Fitting a nanobody to the PUA domain of glutamate 5-kinase

A small, polar protein surface is an awkward thing to grip. Its charged side chains are already comfortable in water, so a binder that covers them has to repay the cost with hydrogen bonds, complementary charges or buried hydrocarbon. That is the problem posed by the PUA domain of glutamate 5-kinase from Haemophilus influenzae.

The target sequence: AGIITIDNGAQNAILEQNKSLLPAGIINVEGRFSRGEVVKIRTQSGKDIALGMPRYNSDSLQLIKGRKSADIENVLGYE

The starting nanobody: DVQLVESGGGLVQPGGSLRLSCAASGFISGITSMGWFRQAPGKEREFIGSIRWRTDERFYAVSEKGRFTISRDNSKNTLYLQMNSLRPEDTAVYYCAAFVGYDDPPDSVYWGQGTLVTVSS

The predicted pose of the binder on its target:
């Protein structure tokens, strides 16, 4: 349904440290999707490393990506 | 309870320029980001670019980088889109959008009604 491309810091946080994906780590959002749809998580080098269920639709993510504000929660949902 | 009104659309020749405006009113203190999207006939709505409210940092879709510039006038709560070197493929309804950073509504985006831009010789 879509692709979220993340920077190297976010890649390390997710893969090495089991940390959340925050908007600050998002470089690009591709495709259209609703909250809870399965999307691909892609590295800056273009490698697909995970699947995720975003807590925000694609339009919202386009508006909030790259923000460093602490008032925006983890982009991915955990059920 | 954010109202957004776009203006400035119209007919322009290829290679021309156009400046769109988006006036925000209502609960504007909650806005954390604003941006521009467009929807061409028969296509899905696509992101053009956005501006982060507190830092004035701007983000653009890769395909539109270099031709379009986002700016704002905080004294009038107005977002602008400057479009240069327009092509027929830029013909679309252009929408202003605002993200409101409220806890726990799943869709915190408010939309304007759109302004039509037609690029034709």
């Amino acid at each position: 349904a879509g692709i979220i491309t993340i920077d190297n810091g976010a890649q390390n946080a997710i893969l090495e440290q089991n940390k959340s994906l925050l908007p600050a780590g998002i470089i690009n959002v591709e495709g259209r999707f609703s909250r809870g749809e399965v999307v691909k998580i892609r590295t800056q080098s273009g490698k697909d490393i995970a699947l995720g269920m975003p807590r925000y639709n694609s339009d919202s993510l386009q508006l909030i990506k790259g923000r460093k504000s602490a008032d925006i929660e983890n982009v991915l949902g955990y059920e | 309870d954010v109202q957004l009104v776009e203006s400035g659309g119209g007919l322009v020749q290829p290679g021309g320029s156009l400046r769109l405006s988006c006036a925000a009113s209502g609960f504007i203190s909650g806005i954390t980001s604003m941006g521009w999207f467009r929807q061409a006939p028969g296509k899905e709505r696509e992101f053009i670019g956005s501006i982060r409210w507190r830092t004035d940092e701007r983000f653009y879709a890769v395909s539109e980088k270099g031709r379009f510039t986002i700016s704002r006038d905080n004294s009038k709560n107005t977002l602008y889109l400057q479009m240069n070197s327009l092509r027929p493929e830029d013909t679309a309804v252009y929408y202003c959008a605002a993200f409101v950073g409220y806890d726990d509504p799943p869709d915190s985006v408010y939309w304007g009604q759109g302004t039509l831009v037609t690029v034709s010789s």

All structures and binding outcomes here are computed predictions, with no experiment behind them. Residues are numbered sequentially along each chain, not by an antibody scheme. Each step makes one or more substitutions in the parent, meaning the best design so far. The starting nanobody has no reliably modelled position on the target, so its contacts are unknown.

Step 1. Phe59Lys trades an aromatic ring in CDR2, the second of the nanobody's three binding loops, for a flexible positive side chain. Relative to the parent, the variant is predicted to bind worse. It has no dependable placement either, so no contact explains the decline, and Phe59 stays.

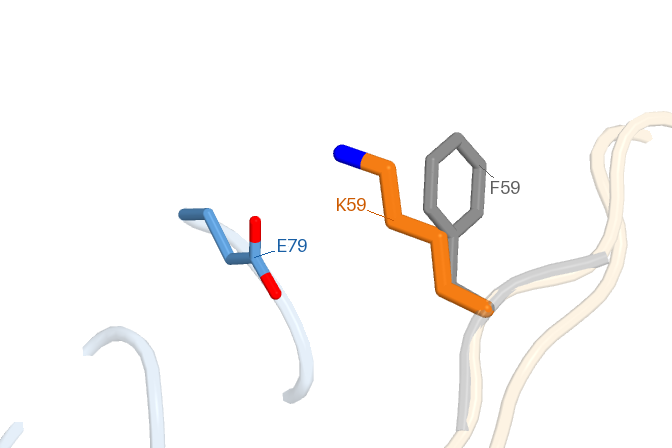
Phe59Lys near target Glu79, with the old binder laid onto the new pose, the old side chain in gray, the new one in orange and the target residue in blue. Here and below, any dashes link polar atoms that lie close in one sampled model; a bond that most other predictions lack is treated as absent in the text.

Step 2. Val109Gln puts a polar amide in place of a small hydrophobic side chain in CDR3. In this variant, the computed interaction with the target is about the same. The binding geometry remains unresolved, and the substitution is not carried forward.

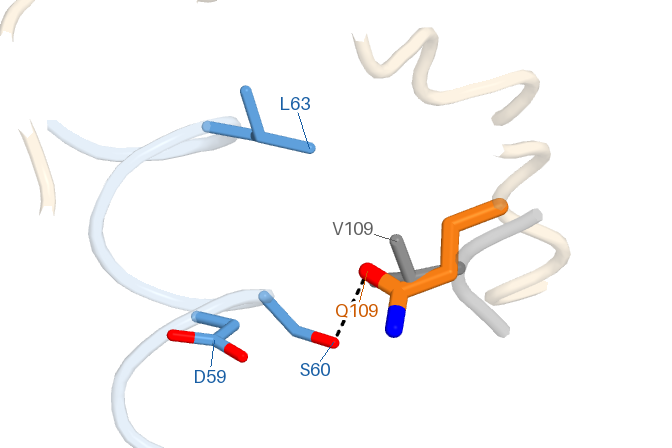
Val109Gln with target Asp59, Ser60 and Leu63.

Step 3. Ser33Phe, Arg52Leu and Asp103Gly change all three loops, adding a ring to CDR1 and removing a charge from each of the others. The predicted effect is unfavorable. With no trustworthy structure and three simultaneous changes, the loss cannot be assigned to any one of them, and the parent stands.

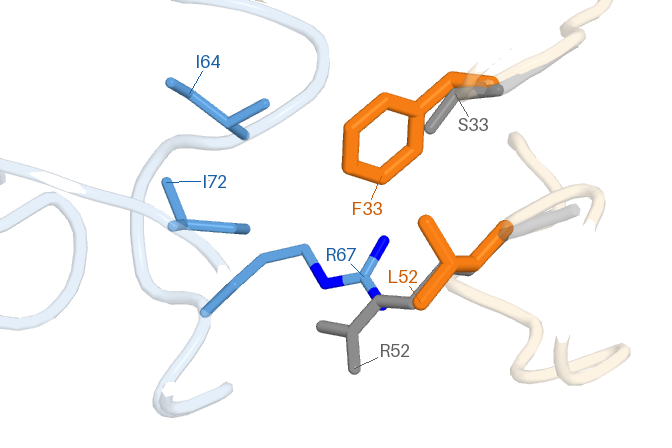
Ser33Phe and Arg52Leu with target Ile64, Arg67 and Ile72, the old binder overlaid on the new pose.

Step 4. Phe59Tyr keeps the CDR2 ring and adds a hydroxyl at its tip. Compared with the parent, it is expected to bind worse. The nanobody still has no settled position from which to read a cause, and the substitution is dropped.

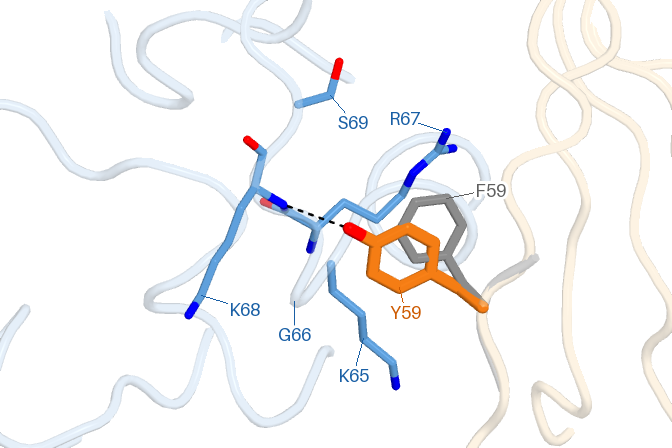
Phe59Tyr beside target Lys65 through Ser69, the old binder overlaid on the new pose.

Step 5. Ser33Tyr keeps a hydroxyl in CDR1 but mounts it on a much larger, aromatic side chain. The modelled interaction is weakened. This change alone does not give the nanobody a definite place on the target, and the starting sequence remains the parent.

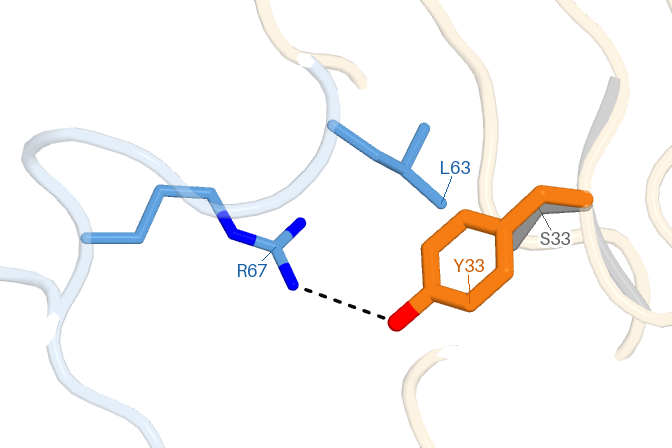
Ser33Tyr with target Leu63 and Arg67, the old binder superimposed on the new pose.

Step 6. Thr32Phe and Ser33Leu make CDR1 more hydrophobic, while Pro106Arg replaces a rigid CDR3 residue with a long, charged one. For predicted binding, the combination is unfavorable. The complex is too uncertain to show why, and none of the three is kept.

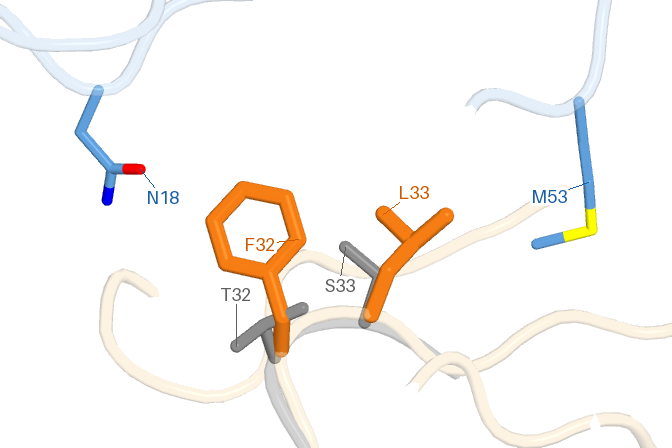
Ser33Leu and Thr32Phe with target Asn18 and Met53, the old binder superimposed on the new pose.

Step 7. Ser33Tyr, Gly101Leu and Val109Leu enlarge one residue in CDR1 and two in CDR3, none with known contacts. Relative to the parent, this design is predicted to bind better, and it now takes up a defined position. Tyr33 lies against target Leu63, Ile64 and Arg67, Leu101 meets target Asp71 and Ile72, and Leu109 rests on target Asp59, Ser60 and Leu63. The added bulk plausibly covers the hydrophobic side chains in and near a short target helix. Since Ser33Tyr alone fares worse, any benefit from it seems to depend on its companions. All three pass into the new parent.

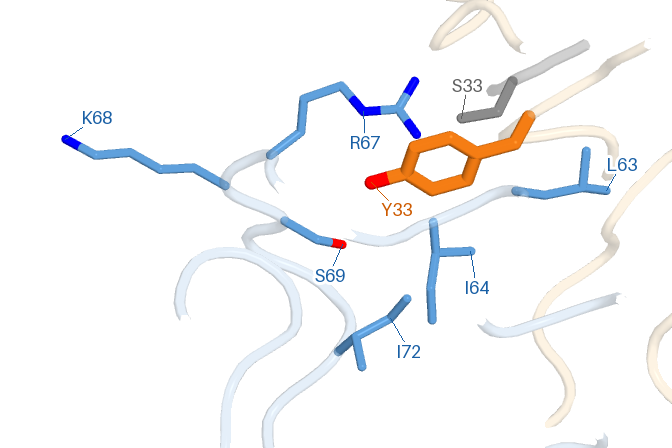
Ser33Tyr among target Leu63, Ile64, Arg67, Lys68, Ser69 and Ile72.

Step 8. Arg52Leu removes a CDR2 arginine that hydrogen-bonds to the backbone of target Lys68. In this variant, the predicted interaction is strengthened. Leu52 only grazes target Arg67 and Lys68, but CDR3 adjusts: Tyr102 packs against and hydrogen-bonds to target Asp71, and Asp107 reaches target Arg35, while Phe99 leaves target Ile72. One likely reason is that taking a positive charge away from two positive target residues is worth more than the lost bond. This becomes the parent.

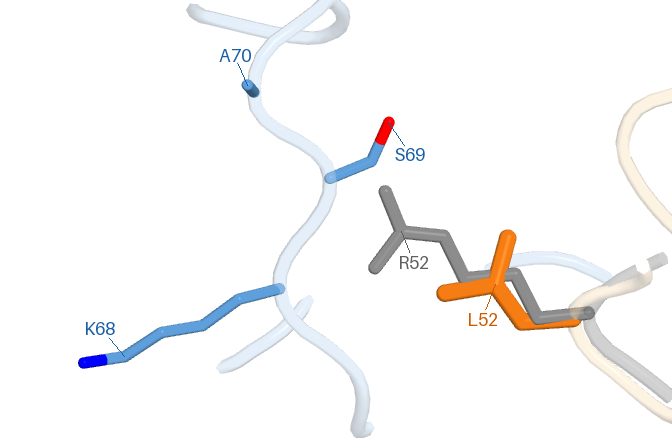
Arg52Leu with target Lys68, Ser69 and Ala70.

Step 9. Phe59Met, Phe99Asn and Leu101Tyr alter three packing residues. In the parent, Phe59 covers target Lys65, Gly66 and Arg67, Phe99 sits against target Tyr56, Ser60 and Ile64, and Leu101 touches target Asp71 and Ile72. The computed effect is strongly unfavorable, and the nanobody can no longer be placed reliably. Putting a small polar asparagine on a largely hydrophobic patch is a reasonable suspect, but these changes are not tested separately. All are discarded.

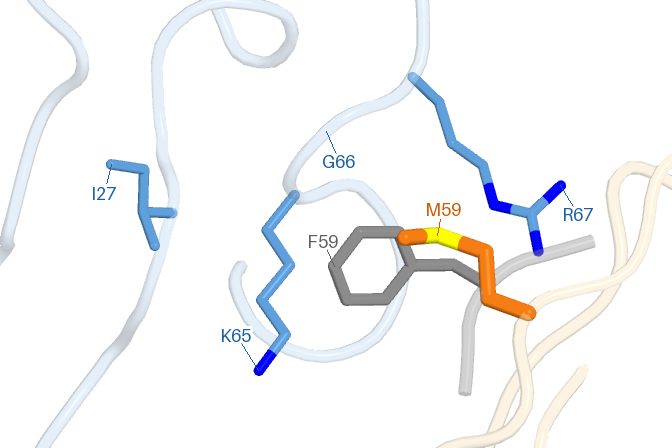
Phe59Met with target Ile27, Lys65, Gly66 and Arg67.

Step 10. Phe59Trp enlarges the ring lying along target Lys65, Gly66 and Arg67. Relative to the parent, the prediction is that it probably binds worse. Trp59 touches the same three residues, but contacts shift elsewhere. The binder's Tyr33 and Phe99 gain target Ile72 while Leu101 loses it, and Tyr33 comes off target Leu63. Target Asp71 gains a salt bridge to binder Arg54 and loses its hydrogen bond to binder Tyr102. The bigger ring may nudge the interface without finding new partners of its own, and Phe59 stays.

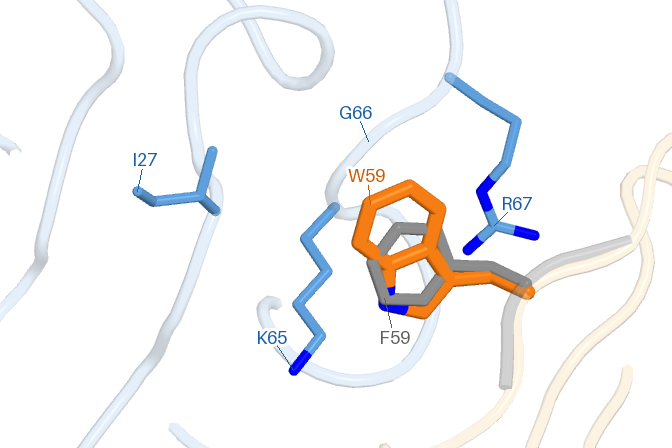
Phe59Trp with target Ile27, Lys65, Gly66 and Arg67.

Step 11. Leu109Val restores the starting residue where leucine contacts target Asp59, Ser60 and Leu63. The modelled interaction is weakened. Valine keeps the same neighbors, and some contacts appear elsewhere, including binder Ala97 with target Leu63. However, framework residues Phe37 and Glu44 part from target Asp59 and Arg32, respectively, and binder Tyr102 loses its bond to target Asp71. This reversal isolates one piece of step 7 and suggests that leucine's extra reach suits the helix. Leu109 is retained.

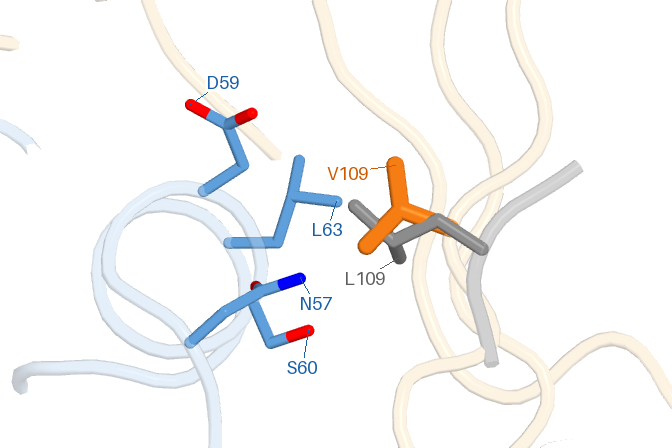
Leu109Val with target Asn57, Asp59, Ser60 and Leu63.

Step 12. Pro106Trp puts a large ring where proline only brushes target Arg35, Arg55 and Tyr56. The predicted effect on binding is unfavorable. Trp106 does pack against both arginines, and binder Phe99 and Leu101 gain contacts, but Tyr33 loses target Leu63 and Tyr102 lets go of target Asp71. Making room for a bulky, rigid ring at the edge may disturb the fit farther in. The parent keeps its proline.

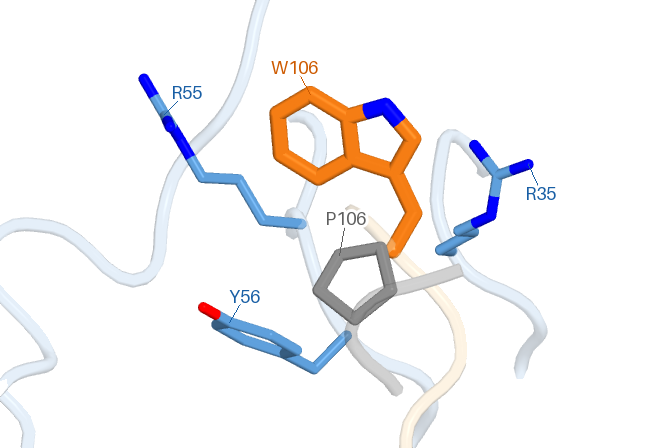
Pro106Trp with target Arg35, Arg55 and Tyr56.

Step 13. Leu52Tyr replaces the leucine that makes glancing contact with target Arg67 and Lys68. Compared with the parent, it is expected to bind better. Tyr52 packs against target Ser69 and Asp71 and hydrogen-bonds to both Asp71 and the backbone of Ala70. Nearby, binder Tyr33 gains a hydrogen bond to target Ser69 and contact with target Ile72, and binder Arg54 forms a salt bridge with target Asp71. A few contacts go, including the hydrogen bond from binder Tyr102. An uncharged ring with a polar tip seems well matched to this loop, and Tyr52 joins the parent.

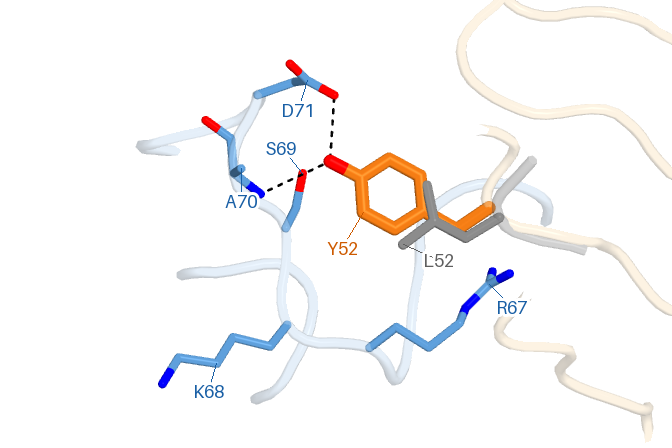
Leu52Tyr beside target Arg67 through Asp71.

Step 14. Pro106Arg changes a proline that now just skims target Arg35. In this variant, the computed interaction is preserved at about the same level. Arg106 makes only light contact with target Arg35, Arg55 and Tyr56. Binder Tyr52 adds a hydrogen bond to target Ser69 and Pro105 meets target Arg55, while Leu101 leaves target Tyr56. Unlike tryptophan, a flexible arginine can perhaps stay out of the way. The parent is unchanged.

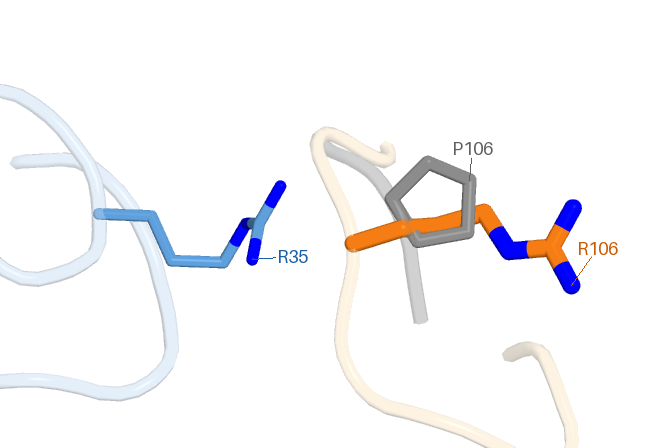
Pro106Arg with target Arg35.

Step 15. Tyr52Phe removes only the hydroxyl from the side chain that packs against target Ser69 and bonds to target Asp71 and the Ala70 backbone. The predicted effect is strongly unfavorable. Phe52 is left scarcely touching target Arg67 and Lys68, much like leucine. Binder Tyr33 loses its bond to target Ser69, Arg54 its salt bridge, and Phe47 its contact with target Lys65. Older contacts return, including binder Tyr102's bond to target Asp71, but do not compensate. The hydroxyl appears to hold the ring against the loop and help its neighbors engage, so Tyr52 stays.

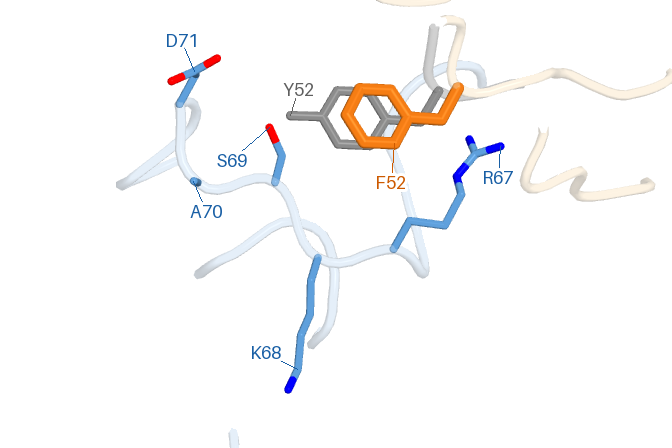
Tyr52Phe beside target Arg67 through Asp71.

The best design is the one from step 13, carrying Ser33Tyr, Arg52Tyr, Gly101Leu and Val109Leu relative to the start. It is predicted to bind far better than the starting nanobody, with moderate confidence in the modelled interface.

Its sequence: DVQLVESGGGLVQPGGSLRLSCAASGFISGITYMGWFRQAPGKEREFIGSIYWRTDERFYAVSEKGRFTISRDNSKNTLYLQMNSLRPEDTAVYYCAAFVLYDDPPDSLYWGQGTLVTVSS

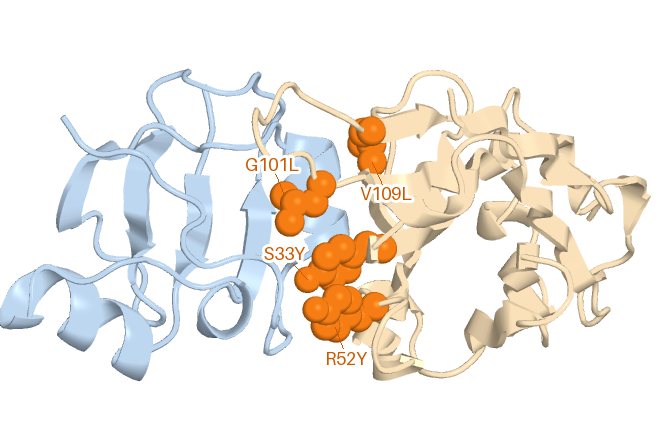
The whole final complex, with the target in pale blue, the binder in pale orange and the side chains that differ from the start as orange spheres.

What does this target want from a binder? The predictions favor hydrophobic cover for the helix around target Leu63 and Ile64 and for nearby Tyr56 and Ile72. The binder supplies it with aromatic Tyr33 and Phe99, aliphatic Leu101 and Leu109, and framework Phe37 and Phe47. Within this group, only Leu109 has its benefit isolated, by comparison with valine.

Along the target loop from Lys65 to Asp71, the predictions favor rings and well-placed hydroxyls. The clearest preference is for tyrosine at binder position 52, bonding to target Asp71 and the Ala70 backbone, while binder Phe59 lies along the start of the loop. Binder Arg54 and Arg45 add salt bridges to target Asp71 and Asp59, respectively, though neither arginine is varied here.

In the binder, the predictions argue against arginine or a side chain lacking the hydroxyl at 52, shortening Leu109, tryptophan at 106 and probably at 59, and replacing the packing residues at 59, 99 and 101 together as in step 9. They favor added size where it covers the helix or delivers a hydrogen bond to the loop.